A minibinder against holo-[acyl-carrier-protein] synthase

The starting design was a three-helix minibinder of 68 residues, set against holo-[acyl-carrier-protein] synthase from Hydrogenobaculum sp. mainly through its second helix. All structures and binding effects described here were computed, not measured.

Target sequence: MLGIDIIKNIRIAKALERFGYHFLNRVYTEYEINLCKMNVECLSGRFAAKEASIKAFSFLSIRRFSFRDFEVVKSKNGIPELRIKDAYINDFLKAQKLKPFISISHEKEFSVAVCYITKEERIC

Starting binder sequence: NIFEAIKEDFRRYKEEALEYAEEEGKDLTLEMIKDGFLLTIGPEWSYNDGNEELIEEAVQEAADEYLQ

A model of the two together, with the target as the first chain:
């Protein structure tokens, strides 16, 4: 299951200018807001990752997903990782042996992200 | 009804955006509010329910009602 998203960073910058914390609180968790502050590139990459995650997880058809169901954290190595806060979704992934991965890349005008959900395969 | 639910979401979003604009002394146009909705809430409708064209129609109809 694969989702991809690309966004112009200026769209995030305009949303931040126009709506401030109303925009931030609708899309991002408090952790993400504290991590990124007002950095448009940081916010844009996470926006793309969260949107890619909605696309990928929609293939599971288990419920509706929102931006706030997904949290993009920074690992100790500084690598962005996807964290899902909903216990039911985490239990479902574990039962189905599914593992989600994200990757984020930046260019001056754009942020692009992918979310890949792979099924663990077993050889008998 | 998904179409009416999207219109109701837009009306709530618009009301919240206008309250924010008043509090911050900002002048948000209807086009800016539509863009904000389509950026944030629109994708959740589009990707979960697969109704992108329906979303734009519902937003436009609700916006037209406001201008009356």
């Amino acid at each position: 299951m694969l989702g991809i998203d690309i966004i112009k960073n200026i769209r995030i910058a305009k949303a931040l200018e126009r709506f401030g914390y109303h925009f931030l609180n609708r899309v991002y968790t408090e952790y993400e807001i504290n991590l990124c502050k007002m950095n448009v590139e940081c916010l844009s990459g996470r926006f793309a990752a969260k949107e890619a995650s909605i696309k990928a997880f929609s293939f599971l058809s288990i419920r509706r997903f929102s931006f706030r169901d997904f949290e993009v954290v920074k690992s100790k190595n500084g690598i962005p990782e996807l964290r899902i806060k909903d216990a039911y979704i985490n239990d479902f992934l574990k039962a189905q042996k599914l593992k989600p991965f994200i990757s984020i890349s930046h260019e001056k005008e754009f942020s692009v992200a992918v979310c890949y959900i792979t099924k663990e395969e077993r050889i008998c | 009804n998904i179409f009416e639910a999207i219109k109701e979401d837009f009306r709530r979003y618009k009301e919240e955006a206008l309250e924010y604009a008043e509090e911050e002394g900002k002048d948000l146009t209807l086009e800016m509010i539509k863009d904000g909705f389509l950026l944030t809430i629109g994708p959740e409708w589009s990707y979960n329910d697969g109704n992108e064209e329906l979303i734009e129609e519902a937003v436009q109809e609700a916006a037209d009602e406001y201008l009356q």

Residues below belong to the binder unless marked as the target's. On helix 2, L39 and T40 lay against a largely nonpolar patch around target F23, V27 and F47. E44 and N48 hydrogen-bonded to the backbone of target F67 and F65, respectively, and Y47 to target E51. Y20 on helix 1 and L28 in the following loop covered target F19. Salt bridges joined E16 to target R26, D35 to target R18 and D49 to target R64. This design served as the first template, the best design so far on which new mutations were made.

With Y13V+Y20I+M32Q, predicted binding went down. I20 still met target F19 and H22, and Q32 still met target R18, but the short V13 hardly reached target R26, against which the tyrosine had rested. D35 also lost its salt bridge. Removing two aromatic rings may have thinned the packing along helix 1.

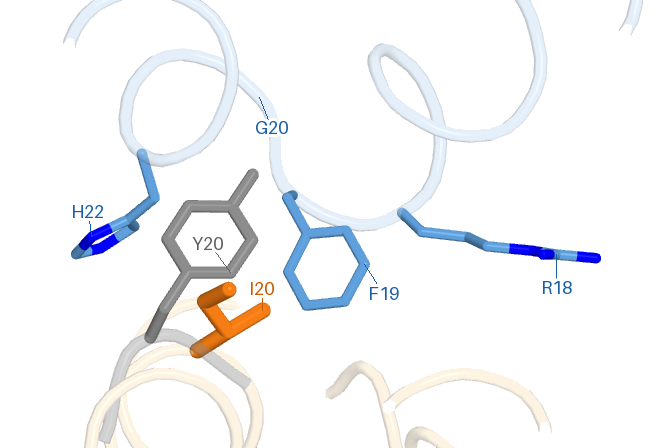
Y20I beside target R18, F19, G20 and H22, with the old side chain in gray, the new one in orange and target residues in blue. Each close-up shows one of several predicted models, with close polar atoms joined by dashes; the text counts only contacts that most of the models share.

According to the model, E16W+D35L+E44Y likely diminished binding greatly. The complex could not be placed reliably, so no new contacts could be read. The mutations removed the acidic partners of target R26 and R18, along with the glutamate bonded to the backbone of target F67. Losing three carboxylates plausibly suited this arginine-rich surface poorly.

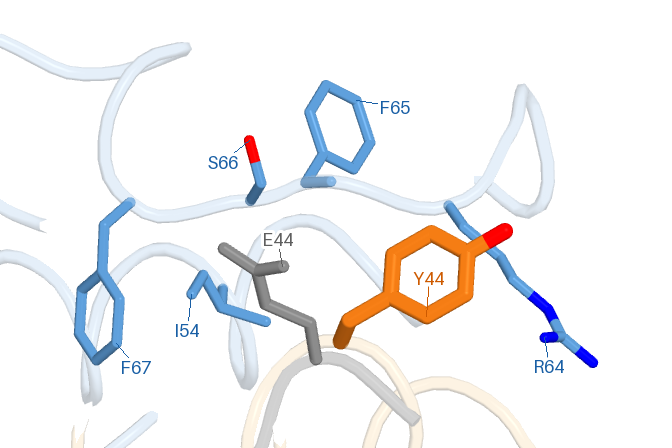
E44Y with target I54 and the stretch from R64 to F67.

After M32E+I41V+N48Y+D49T, computed binding was much improved. E32 kept the methionine's packing against target R18 and added a salt bridge, while D35 lost its own. V41 stayed on target R26. Y48 gave up the asparagine's backbone hydrogen bond and lay against target R63 and R64, whose flat guanidinium groups are chemically suited to an aromatic ring. T49 made no lasting contact, but D9 took over the bridge to target R64. The gain could not be assigned to one mutation, and all four entered the new template.

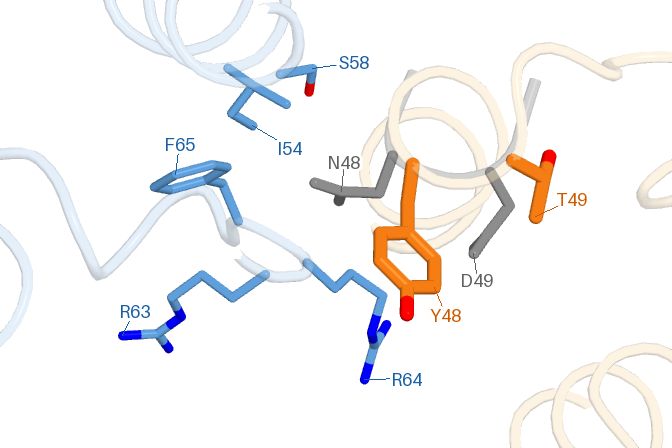
N48Y+D49T with target I54, S58, R63, R64 and F65.

Given A17I+E32Q+T40V+Y48N, the design was expected to fall short of the template in binding. I17 added contact with target H22, and V40 kept the threonine's neighbors. Neutral Q32 lost the bridge to target R18, although D35 regained one, and N48 traded contact with target R63 for a hydrogen bond to target S58. Y13, E16 and V41 all disengaged from target R26. Giving up the recently acquired acid and ring was one possible cause.

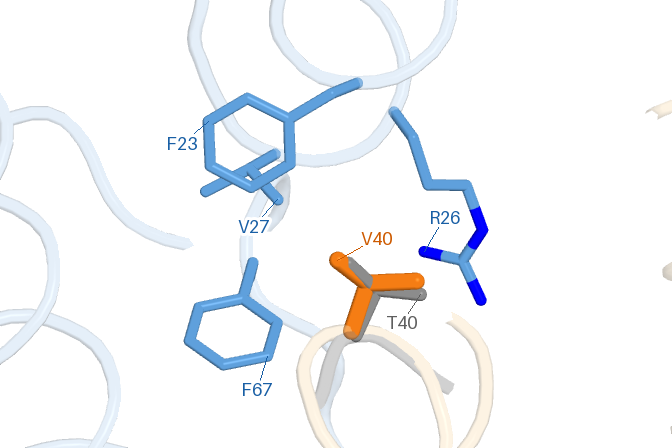
T40V among target F23, R26, V27 and F67.

When L28I was modeled, it appeared to leave binding about the same. The leucine had touched target R18 and F19, whereas the isoleucine touched only the latter. Nonpolar contact with that ring seemed sufficient here, and the template kept L28.

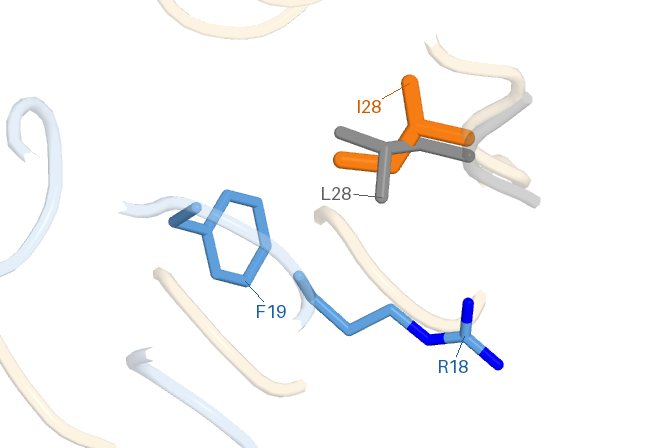
L28I next to target R18 and F19.

In a word, the prediction for D9Q+E16S+T40S+E44M was worse. Q9 and M44 could not keep the template's salt bridges to target R64, and M44 also lost the hydrogen bond to the backbone of target F67. S16 replaced the bridge to target R26 with hydrogen bonds to target H22 and R26, while the smaller S40 reached only target F23. Reduced charge pairing and sparser packing probably both contributed.

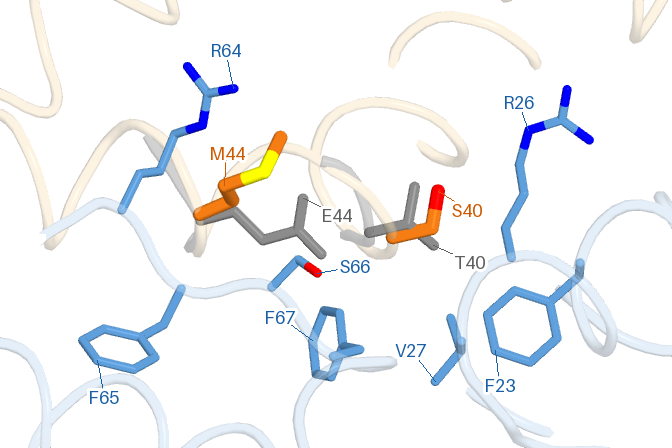
E44M+T40S with target F23, R26, V27 and R64 through F67.

With Y20N+I33Y+L39E+E44M, predicted binding dropped sharply. No dependable arrangement of the complex emerged. In the template, Y20 had covered target F19 and H22, I33 had grazed target F19, L39 had rested on target F47, and E44 had held target R64 and F67. Putting polar groups beside phenylalanines while removing that glutamate may have disturbed several parts of the interface at once.

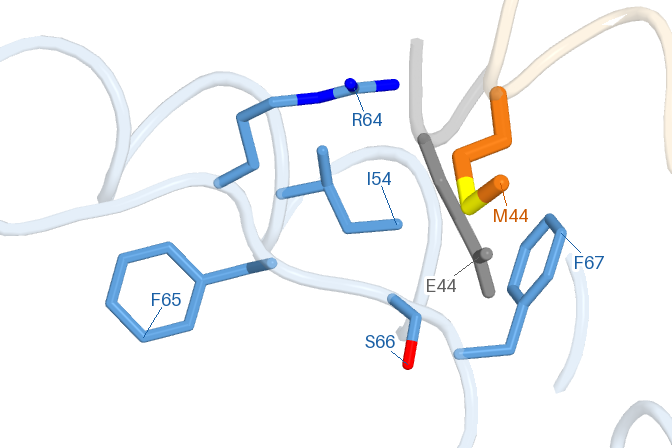
E44M with target I54, R64, F65, S66 and F67.

The model indicated that L28E likely weakened binding. The glutamate still lay against target R18 but formed no salt bridge, and it left target F19. Y20 also lost a hydrogen bond to the backbone of target F19, and D9 lost its bridge. Set beside L28I, this single mutation suggested that covering the phenylalanine mattered more here than offering the arginine another charge.

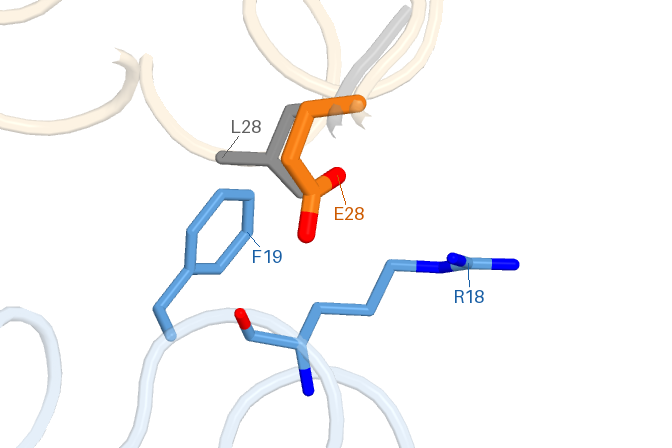
L28E next to target R18 and F19.

After L18M+Y48N+T49S+L67A, computed binding was greatly reduced. Positions 18, 49 and 67 had no persistent target contact before or after, and N48 now had none where the tyrosine had met target R63 and R64. Y47 picked up target S58 and R64, while T40 and V41 left target R26. Loss of the ring may have let the binder shift, although effects on its own fold could not be excluded.

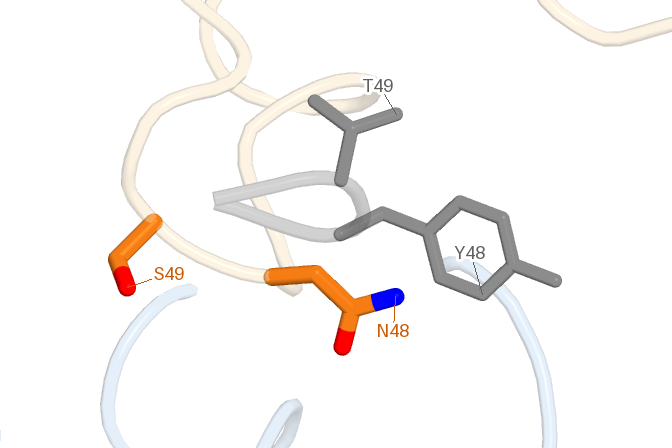
Y48N+T49S, with the old binder laid onto the new pose and no target residue near enough to be drawn.

Given A17Q+L30P+V41F+Y48S, binding was expected to fall far below the template's. Q17 and F41 kept their respective partners, target F19 and R26, but S48 retained only target R64, and the D9 and E16 salt bridges disappeared. P30 made no stable target contact, yet proline lacks the amide hydrogen used in helical bonding and may have distorted helix 2.

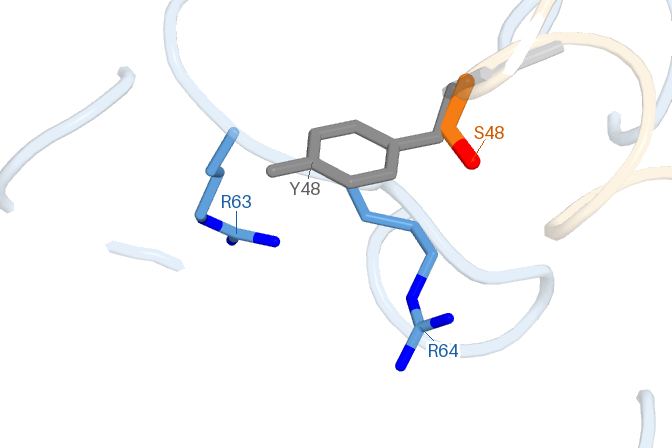
Y48S beside target R63 and R64.

When T40V+I55V+L67A was modeled, it appeared to enhance binding slightly. V40 met target F23, R26 and V27 as threonine had, with a methyl in place of the hydroxyl, while positions 55 and 67 on helix 3 stayed out of the interface. Y13, E16 and V41 lost their hold on target R26, so the contacts did not readily explain the gain. T40V and L67A had also each appeared in a poorer design. All three mutations were carried into the template.

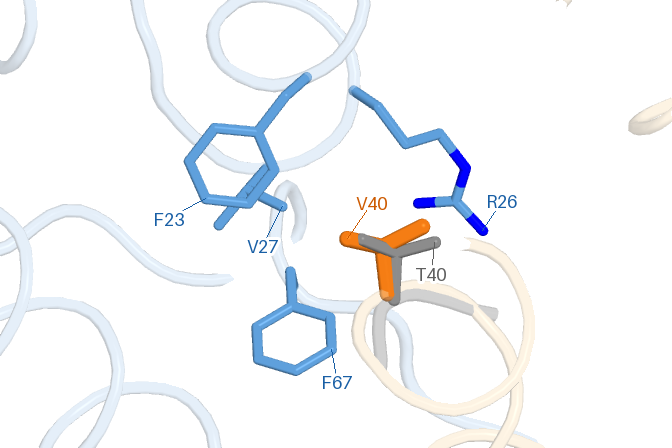
T40V with target F23, R26, V27 and F67.

The prediction for V40Y was, in a word, better. The tyrosine kept target F23, R26 and V27, reached further to target F19 and F47, and hydrogen-bonded to target H22. V41 returned to target R26, although D9 lost its bridge. The gain belonged to this mutation alone, probably because the ring filled an aromatic hollow that valine had only partly occupied. This design became the template.

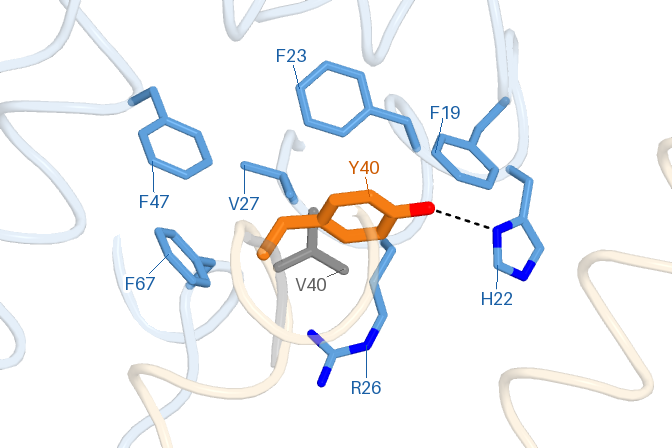
V40Y among target F19, H22, F23, R26, V27, F47 and F67.

With A17N+Y20V+Y48Q, predicted binding fell steeply. The binder's position was too uncertain for contacts to be assigned. A17 and Y20 had both touched target F19, and Y48 had lain on target R63 and R64, so packing may have suffered at both ends of the site.

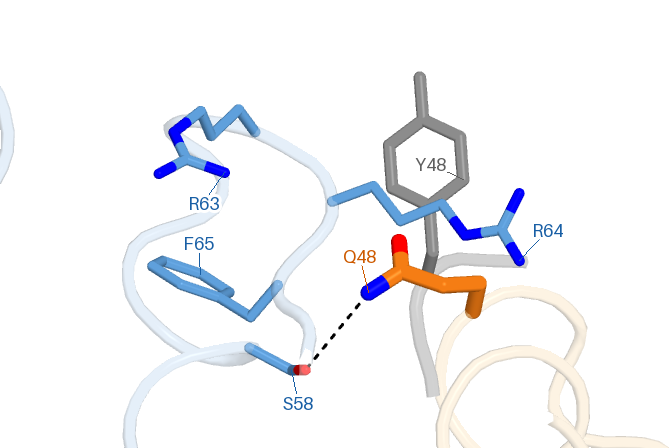
Y48Q with target S58, R63, R64 and F65.

By the model's account, Y20F+I33F+Y48Q likely diminished binding by a large margin. F20 kept the tyrosine's neighbors and added target Y21, and F33 settled on target F19. Q48 exchanged packing on target R63 and R64 for a hydrogen bond to the latter. E16 and D35 regained salt bridges, but Y40 lost target F47, V41 lost target R26 and P43 lost target E51. The added contacts apparently could not offset a poorer seating of helix 2.

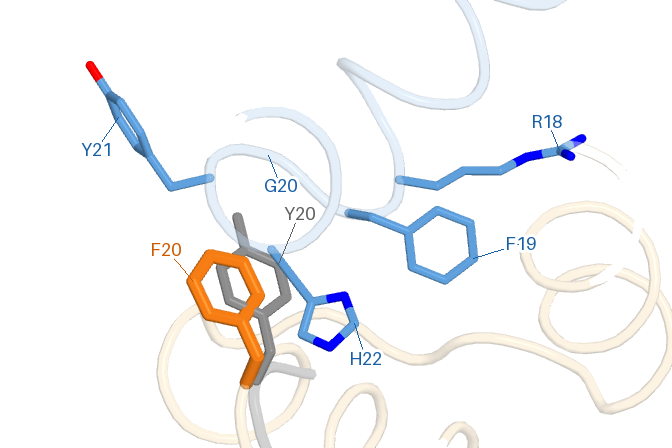
Y20F with target R18 through H22.

The best design was therefore the one produced by V40Y, which differed from the start by M32E+T40Y+I41V+N48Y+D49T+I55V+L67A. It was predicted to bind far better than the starting design, with a confidently modeled interface.

Final binder sequence: NIFEAIKEDFRRYKEEALEYAEEEGKDLTLEEIKDGFLLYVGPEWSYYTGNEELVEEAVQEAADEYAQ

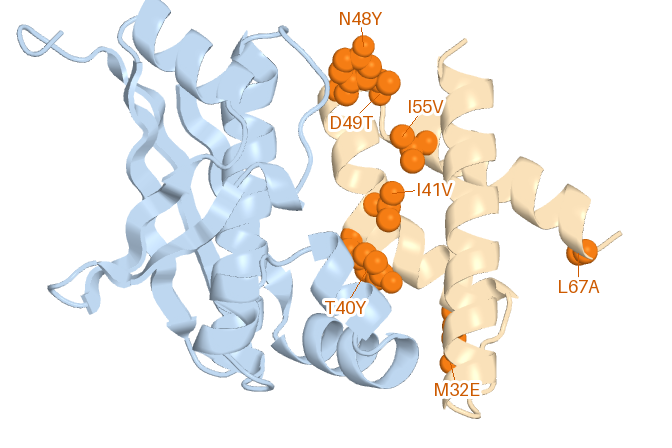
The whole final complex, with the target in pale blue, the binder in pale orange and side chains that differ from the start as orange spheres.

The predictions favored a binder that presented aromatic and acidic side chains along helix 2. Single mutations gave the clearest evidence, supporting tyrosine at 40 among target F19, H22, F23 and F47, and leucine or isoleucine at 28 against target F19. Combined mutations pointed to Y48 on target R63 and R64, Y20 on target F19 and H22, and E44 at the backbone of target F67, since every design that replaced one of them fared worse. E32 opposite target R18 belonged to the large gain but was never tested alone, and P43 and Y47, both against target E51, were never varied. The predictions disfavored an acid at 28 and, less directly, the loss of several acids facing the target's arginines, a charge at 39, proline within helix 2 and smaller polar residues at 48.